Client: My target is ribosomal protein S7, part of the 40S subunit in flowering plants. Its sequence is MYTARRKIQKDKGLEPTEFEDTVAQAFFDLENGNQELKSDLKDLYINGAVQMDLPGNRKAVIIYVPYRLRKAYKKIHVRLVRELEKKFSGKFPGQISLKVNNRHLALTW

My starting design, a 76-residue minibinder, is DPDADAARAILDAADAYDGPVTLELLIVYDPDDPDDAVASVILYGHPRDGGPPRPLDVARLTRAQLRRVRRRLRRR

Co-folded model of the target and the binder:
């Protein structure tokens, strides 16, 4: 059986959380069920996913992706996020954002 | 239209927060492409009591929206 675990790669010694498995499954489902994204998702995977609580009883999902895949993700970013938001409609209220797994740029003032 | 303008939502959240704020950039694909330079950002509030930063909003911003947000946050 081909599993969704190929869509997530954690650092050594870490197991995916239940939420991360759900997101990995969504990537797997899109690859196999969305003909426009199939070839673009074939070699893509994530490093993790977290759900954040925001004021006003809102939530957001941050998906961490490998830096070396940034150009492949850029190519499909808007479509991928929209398809993921549709899959999670009603399950995880809030926005979905992709985060590149590298050094962060932080703006302070 | 506040539903369509993520920059306005970020600025409103910053204005409503009593304390310093910071903006973390998550994804900056191509800062030189004005049409598709999309940044995913997290706005954090920093509690005055020294506790950990708290997320206030997460948004995707165009390059123009990001410049507007940065300009406004500098002025407070």
């Amino acid at each position: 059986m081909y599993t969704a675990r190929r869509k997530i790669q954690k650092d050594k010694g870490l197991e995916p959380t239940e939420f991360e498995d759900t997101v990995a499954q969504a990537f797997f489902d899109l690859e196999n069920g969305n003909q426009e994204l199939k070839s673009d998702l074939k070699d893509l995977y994530i490093n993790g996913a977290v759900q954040m609580d925001l004021p006003g009883n809102r939530k957001a999902v941050i998906i961490y992706v490998p830096y070396r895949l940034r150009k492949a993700y850029k190519k499909i970013h808007v479509r991928l996020v929209r398809e993921l938001e549709k899959k999670f409609s009603g399950k995880f209220p809030g926005q979905i954002s992709l985060k590149v797994n590298n050094r962060h740029l932080a703006l302070t003032w | 239209d506040p539903d369509a303008d993520a920059a306005r939502a970020i600025l409103d959240a910053a204005d409503a927060y009593d304390g310093p704020v910071t903006l973390e950039l998550l994804i900056v694909y191509d800062p030189d492409d004005p049409d598709d330079a999309v940044a995913s950002v997290i706005l954090y509030g920093h509690p005055r009591d020294g506790g950990p930063p708290r997320p206030l909003d997460v948004a995707r911003l165009t390059r123009a929206q990001l410049r507007r947000v940065r300009r406004r946050l500098r002025r407070r």

Where does it sit?

Consultant: Its first strand pairs with the target's L105 to L107 strand and also meets V100. Other contacts reach a patch around target M52 and R58, and a helix carrying K74. All structures here are computed, and every effect on binding is a judgment drawn from a modelled interface rather than a measurement.

Client: I'll compare each variant with the best design so far, the reference. In strands, binder L23 pairs with target L107, P55 rests on target M52 and L54, and R60 grazes target H77. True or false: L23Y+P55R+R60V is predicted to bind less tightly than the start.

Consultant: True, far less tightly. No reliable pose emerges. Arginine may suit the greasy M52 patch poorly, but the three effects can't be separated.

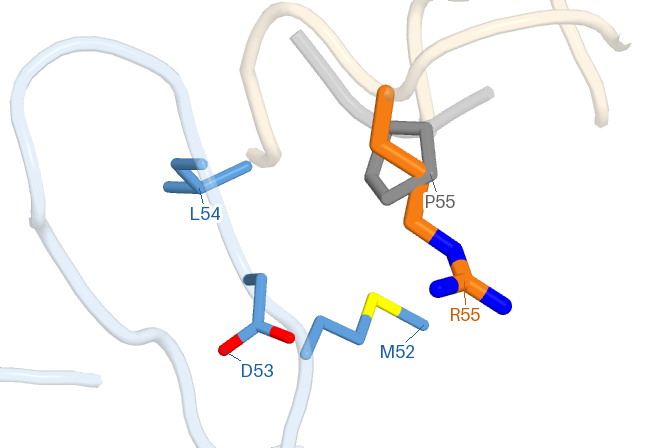
P55R beside target M52, D53 and L54, with the old side chain gray, the new one orange and target residues blue. Each close-up shows one of several predicted models, with close polar atoms joined by dashes; the text goes by what most predictions agree on, which may be fewer bonds.

Client: Binder L25 pairs with target L105, loop residue V28 has no steady partner, D57 forms a salt bridge with target R58, and helix residue R70 leans on target L107. What would you anticipate from L25F+V28E+D57E+R70E?

Consultant: A large predicted improvement, making this the reference. F25 keeps its backbone bond and covers both target leucines. E28 gains a salt bridge to target R103, packing on L105 and a backbone bond to K74. E57 keeps its bridge, and E70 lies against target W109. Broader hydrophobic cover and added negative charge plausibly suit this basic site, though no substitution earns the credit alone.

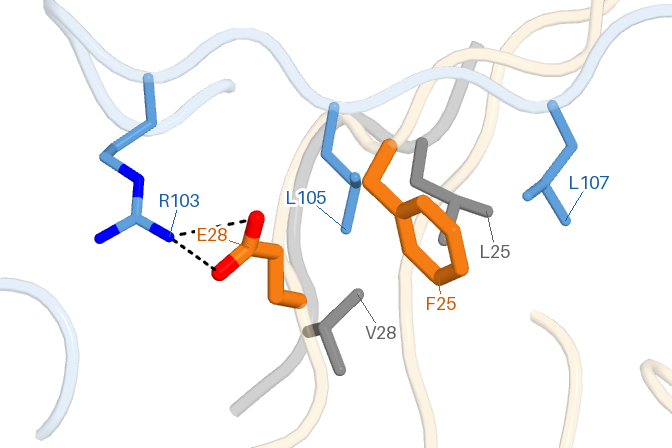
L25F and V28E with target R103, L105 and L107.

Client: Binder L56 brushes target R58. In the second helix, L73 packs against target W109 and R74 skims it. Is L56M+L73V+R74E likely to be harmful?

Consultant: Yes, the prediction is much worse, with no dependable placement. Valine is shorter and a poorer helix former, which might weaken support for the tryptophan.

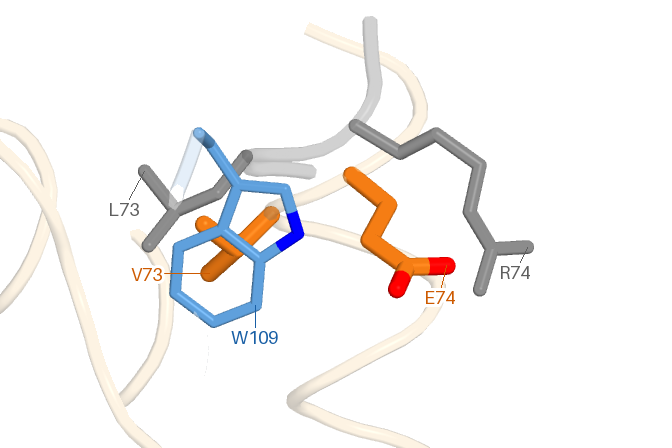
R74E and L73V near target W109, overlaid on the reference pose.

Client: Binder V21 makes a backbone hydrogen bond with target W109, while E70 and L73 pack against that residue. With only V21Y+E70L+L73A changed, would predicted binding stay the same?

Consultant: No, it would fall sharply. Y21 loses the bond and L70 only grazes target L107, though A73 still touches W109. The binder's links to target K99 and V100 suffer too, suggesting that a disturbance at one end travels along the strand.

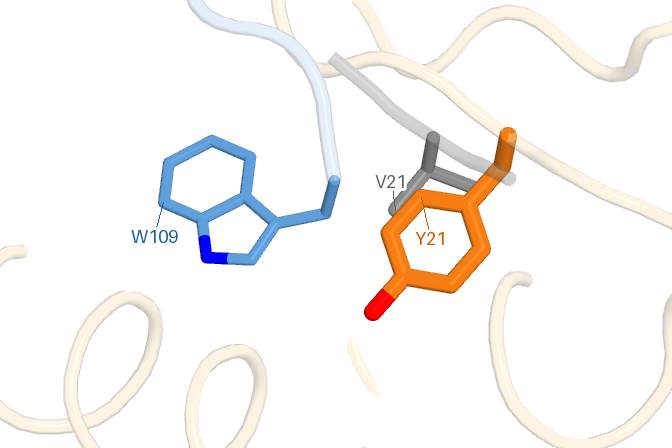
V21Y beside target W109.

Client: Binder T22 skims target T108, L23 pairs with L107, E28 bridges to R103, and both L23 and L73 touch target W109. Does T22Q+L23S+E28A+L73M improve binding?

Consultant: No, it's a large predicted regression, and the pose shifts. S23 keeps its backbone bond and M73 still meets W109, but A28 loses the glutamate's contacts and binder L26 lets go of target V100. Removing that charged anchor may contribute.

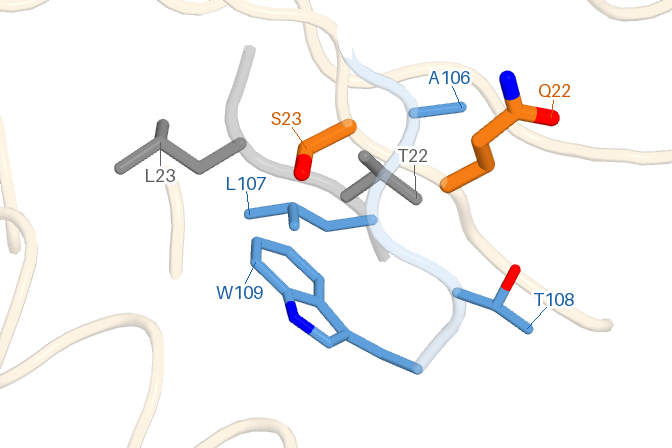
L23S and T22Q along target A106 to W109.

Client: Binder I27 packs against target K74, L98 and V100. V38, in the second strand, hydrogen-bonds to K74 through the backbone, and L73 touches target W109. Where does I27L+V38H+L73M land relative to the reference?

Consultant: Above it in predicted binding, so it takes over as the reference. H38 keeps the bond, M73 keeps W109, and L27 retains only K74. These contacts don't explain the gain. L73M also appears in the previous variant, so it guarantees nothing by itself.

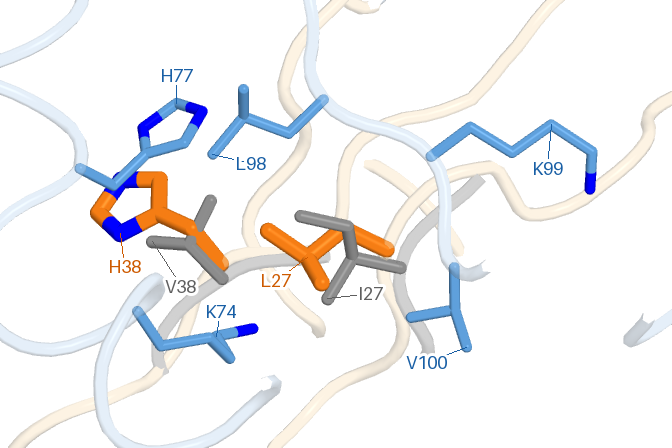
I27L and V38H near target K74, L98 and V100.

Client: Binder T22 and A39 lightly touch target T108 and K74, respectively. In the third strand, E57 bridges to target R58 and V58 holds target Q95. True or false: T22W+A39Q+E57F+V58S is expected to bind less tightly.

Consultant: True, by a wide margin, and no convincing complex forms. Phenylalanine can't keep the salt bridge, and serine offers less packing surface, so either could matter.

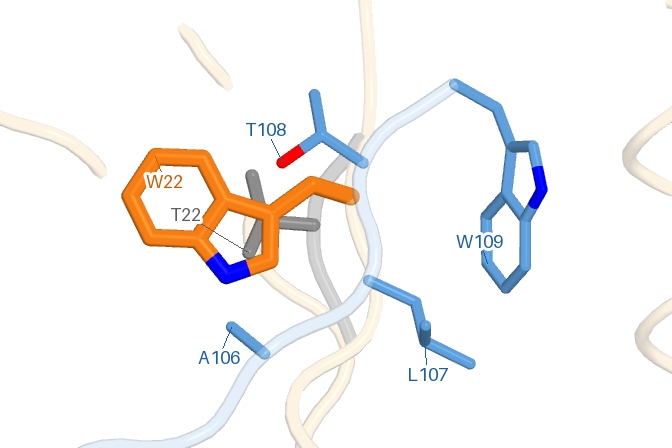
T22W near target A106 to W109, overlaid on the reference pose.

Client: Binder L23 and M73 both contact target W109, loop residue D32 bridges to target K71, and P55 sits on target M52 and L54. What do you expect from L23V+D32N+P55E+M73L?

Consultant: A steep predicted decline, leaving the pose uncertain. Neutralizing the aspartate and putting charge on a hydrophobic patch are plausible costs. Leucine at 73 is less suspect, since earlier references carry it.

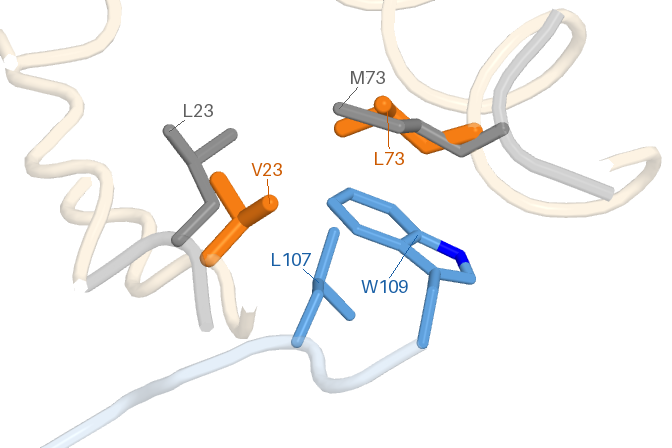
L23V and M73L near target L107 and W109, overlaid on the reference pose.

Client: Binder L26 lies against target K99 and pairs with V100, A39 grazes target K74, and L56 has a backbone bond to target R58. Is L26M+A39N+L56Q likely to hurt?

Consultant: Yes, it's predicted to hurt badly, and the binder finds no settled position. Backbone bonds don't require a particular side chain, but these leucines may help hold the strands in place.

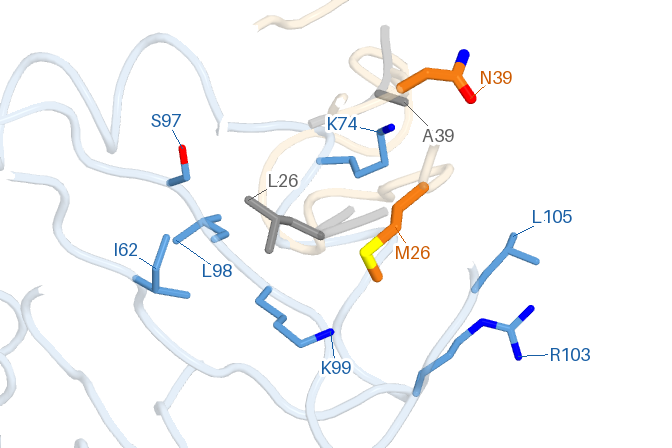
L26M and A39N near target K74, L98 and K99, overlaid on the reference pose.

Client: Binder V21 pairs with target W109, while E24 and E57 bridge to target K99 and R58. Would V21A+E24Q+E57K leave predicted binding unchanged?

Consultant: No, it would drop greatly. A21 and Q24 make only glancing contact, K57 puts positive charge beside target R58, and binder E28 loses its bridge to R103. The likely lesson is that these basic target residues want acidic partners.

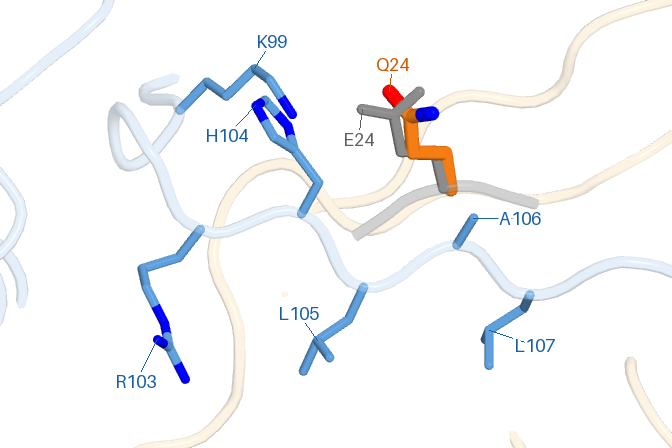
E24Q near target K99, L105 and A106.

Client: Binder L26 contacts target K99 and V100, A39 skims target K74, and P55 covers target M52 and L54. Is L26V+A39W+P55M an improvement?

Consultant: No, it's modelled as a major step back, without a trustworthy pose. All three replacements are hydrophobic, so shape may be the issue, with tryptophan demanding far more room than alanine.

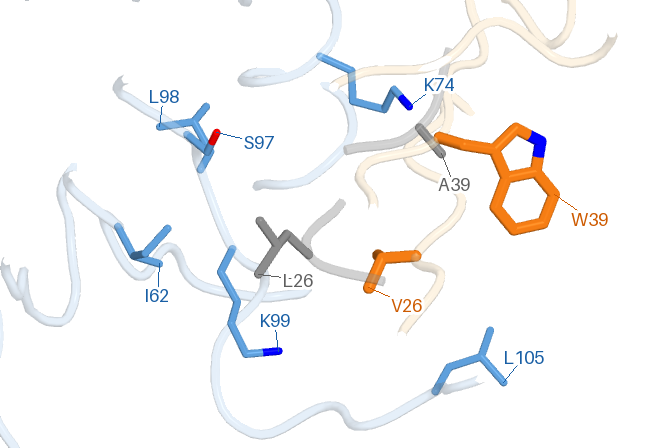
L26V and A39W near target K74, L98 and K99, overlaid on the reference pose.

Client: Binder E24 and L26 meet target K99, D32 bridges to target K71, and L56 bonds to target R58. Where does E24R+L26V+D32I+L56Y fall against the reference?

Consultant: Far below it in the predictions, with no clear docking arrangement. Both acids facing those lysines are gone, and R24 would probably repel K99.

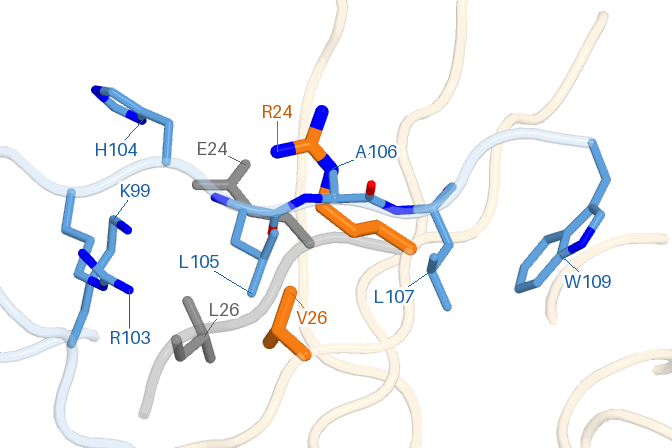
L26V and E24R near target K99 and H104, overlaid on the reference pose.

Client: Binder E24 and L26 again contact target K99. Loop residue D30 rests against target K71, and R60 brushes target H77 and V78. True or false: E24Q+L26I+D30K+R60L should bind less tightly.

Consultant: True, it's predicted to be much weaker, and its placement is unreliable. I suspect charge again, since one acid is neutralized and another becomes a lysine beside target K71.

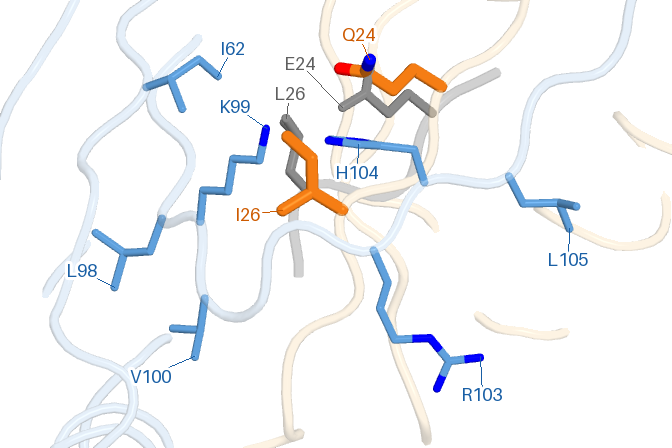
L26I and E24Q near target K99, V100 and H104.

Client: Binder L23 and F25 pair with target L107 and L105, and E70 packs on target L107 and W109. What outcome would you anticipate for L23V+F25Y+E70A?

Consultant: A large computed decline. V23 still touches W109 but loses its backbone bond, while Y25 and A70 have no steady partners. Binder V21 also comes unpaired. Tyrosine's hydroxyl may fit poorly against the leucines, though the other substitutions could equally loosen the strand.

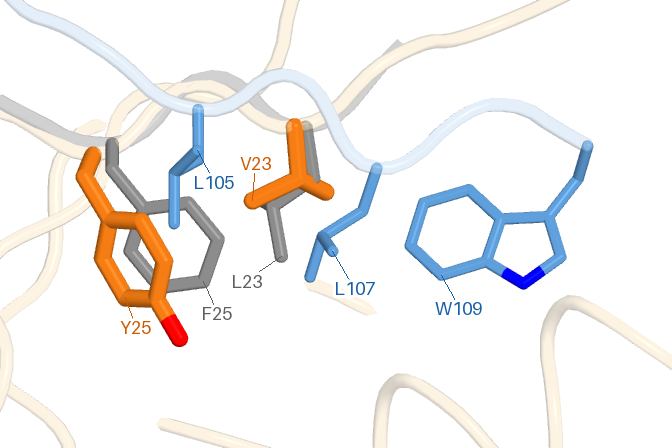
L23V and F25Y with target L105, L107 and W109.

Client: Binder F25 covers target L105 and L107, L56 bonds to target R58, and helix residue L66 grazes L107. Is F25I+L56I+L66R likely to do harm?

Consultant: Yes, considerable harm is predicted. I25 loses the strand pairing and only skims L107, I56 contacts target P55 instead, and R66 has no steady partner. New contacts appear around target K74 and H77, but apparently can't replace the central pairing.

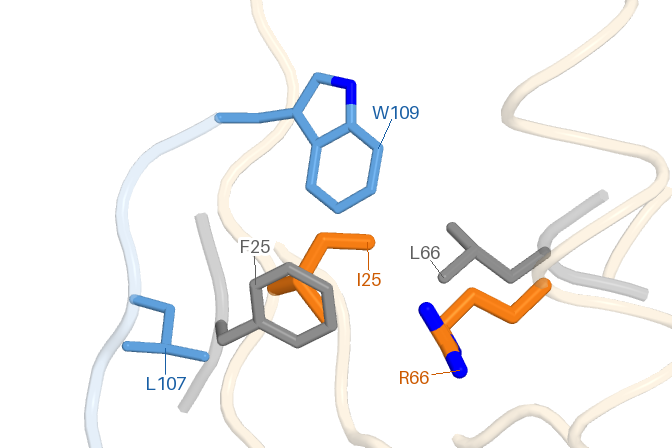
F25I and L66R near target L107 and W109, with the reference binder overlaid on the new pose.

Client: Binder T22 skims target T108, L27 packs on target K74, and P55 lies on target M52 and L54. With T22H+L27W+P55L as the only difference, would binding hold steady?

Consultant: No, it's expected to decrease substantially. H22 packs on T108, L55 keeps proline's partners, and W27 spreads across target R70, Y73, K74, L98 and V100. Yet binder E28 loses its bond to K74, D32 its bridge to K71, and I42 its contact with M52. The big ring may displace its neighbors, so extra contact needn't mean a better fit.

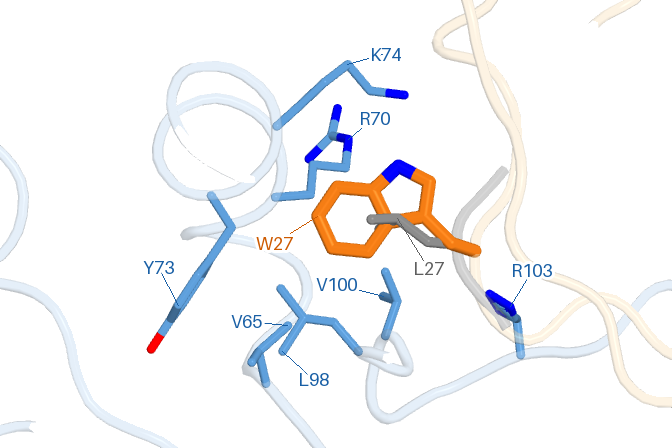
L27W among target R70, Y73, K74, L98 and V100.

Client: Binder L26 pairs with target V100, E28 and E57 bridge to target R103 and R58, and M73 touches target W109. Does L26F+E28D+E57I+M73L represent an improvement?

Consultant: No, a pronounced regression is predicted. F26 touches target K99 but loses the pairing, and L73 keeps W109. Both bridges vanish, with D28 lying on V100 and I57 grazing target L54. Aspartate keeps the charge but may lack glutamate's reach.

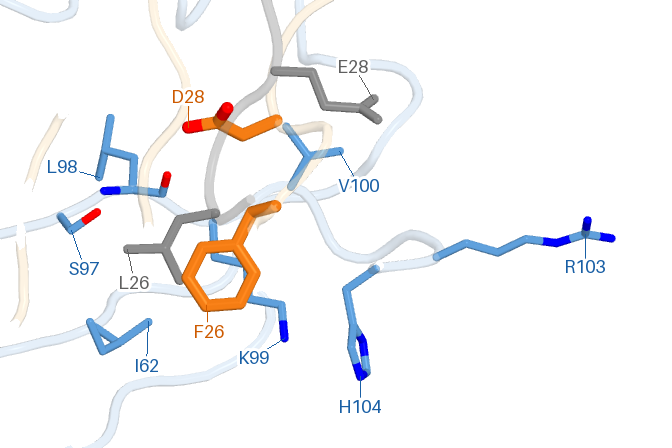
L26F and E28D near target K99, V100 and R103.

Client: Binder L23 pairs with target L107, L26 contacts K99 and V100, I42 in the second strand packs on target M52, and M73 meets W109. Where does L23N+L26E+I42K+M73L land?

Consultant: Far below the reference in predicted binding, in a shifted pose. E26 gains a bridge to K99 as binder E24 loses its own, and K42 still touches M52. N23 and L73 have no steady partners, and backbone pairing goes at binder 21, 23, 25 and 26. New salt bridges seem poor compensation for that.

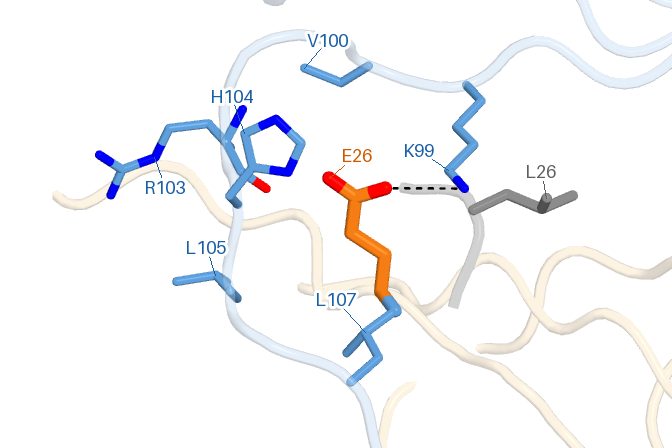
L26E near target K99 and V100, with the reference binder overlaid on the new pose.

Client: Which design comes out best overall?

Consultant: The one carrying L25F+V28E+D57E+R70E and then I27L+V38H+L73M. It's predicted to bind far better than the start, with a confidently modelled interface. Its sequence is DPDADAARAILDAADAYDGPVTLEFLLEYDPDDPDDAHASVILYGHPRDGGPPRPLEVARLTRAQLRRVERRMRRR

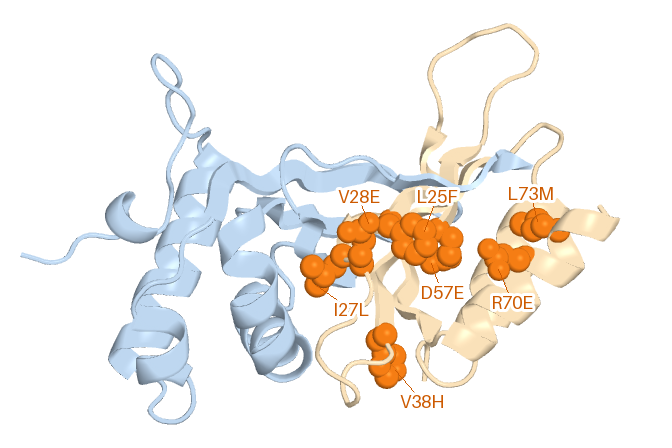
The final complex, with the target pale blue, the binder pale orange and side chains that differ from the start as orange spheres.

Client: So what does this target want from a binder?

Consultant: The predictions favor an intact first strand, with binder V21, L23, F25 and L26 pairing with target W109, L107, L105 and V100. They favor hydrophobic side chains there, including phenylalanine at 25, and a moderate one such as leucine at 27. Binder E70 and M73 pack against target W109, I42 and P55 cover the M52 patch, and V58 holds Q95.

Around that core, they favor acids facing the target's basic residues: binder E24 to K99, E28 to R103, D32 to K71, D36 to K74 and E57 to R58. Avoid removing or reversing those charges, making the strand's hydrophobic positions polar, or adding bulk at the expense of existing bonds. Because every variant combines substitutions, each single-position preference remains an inference.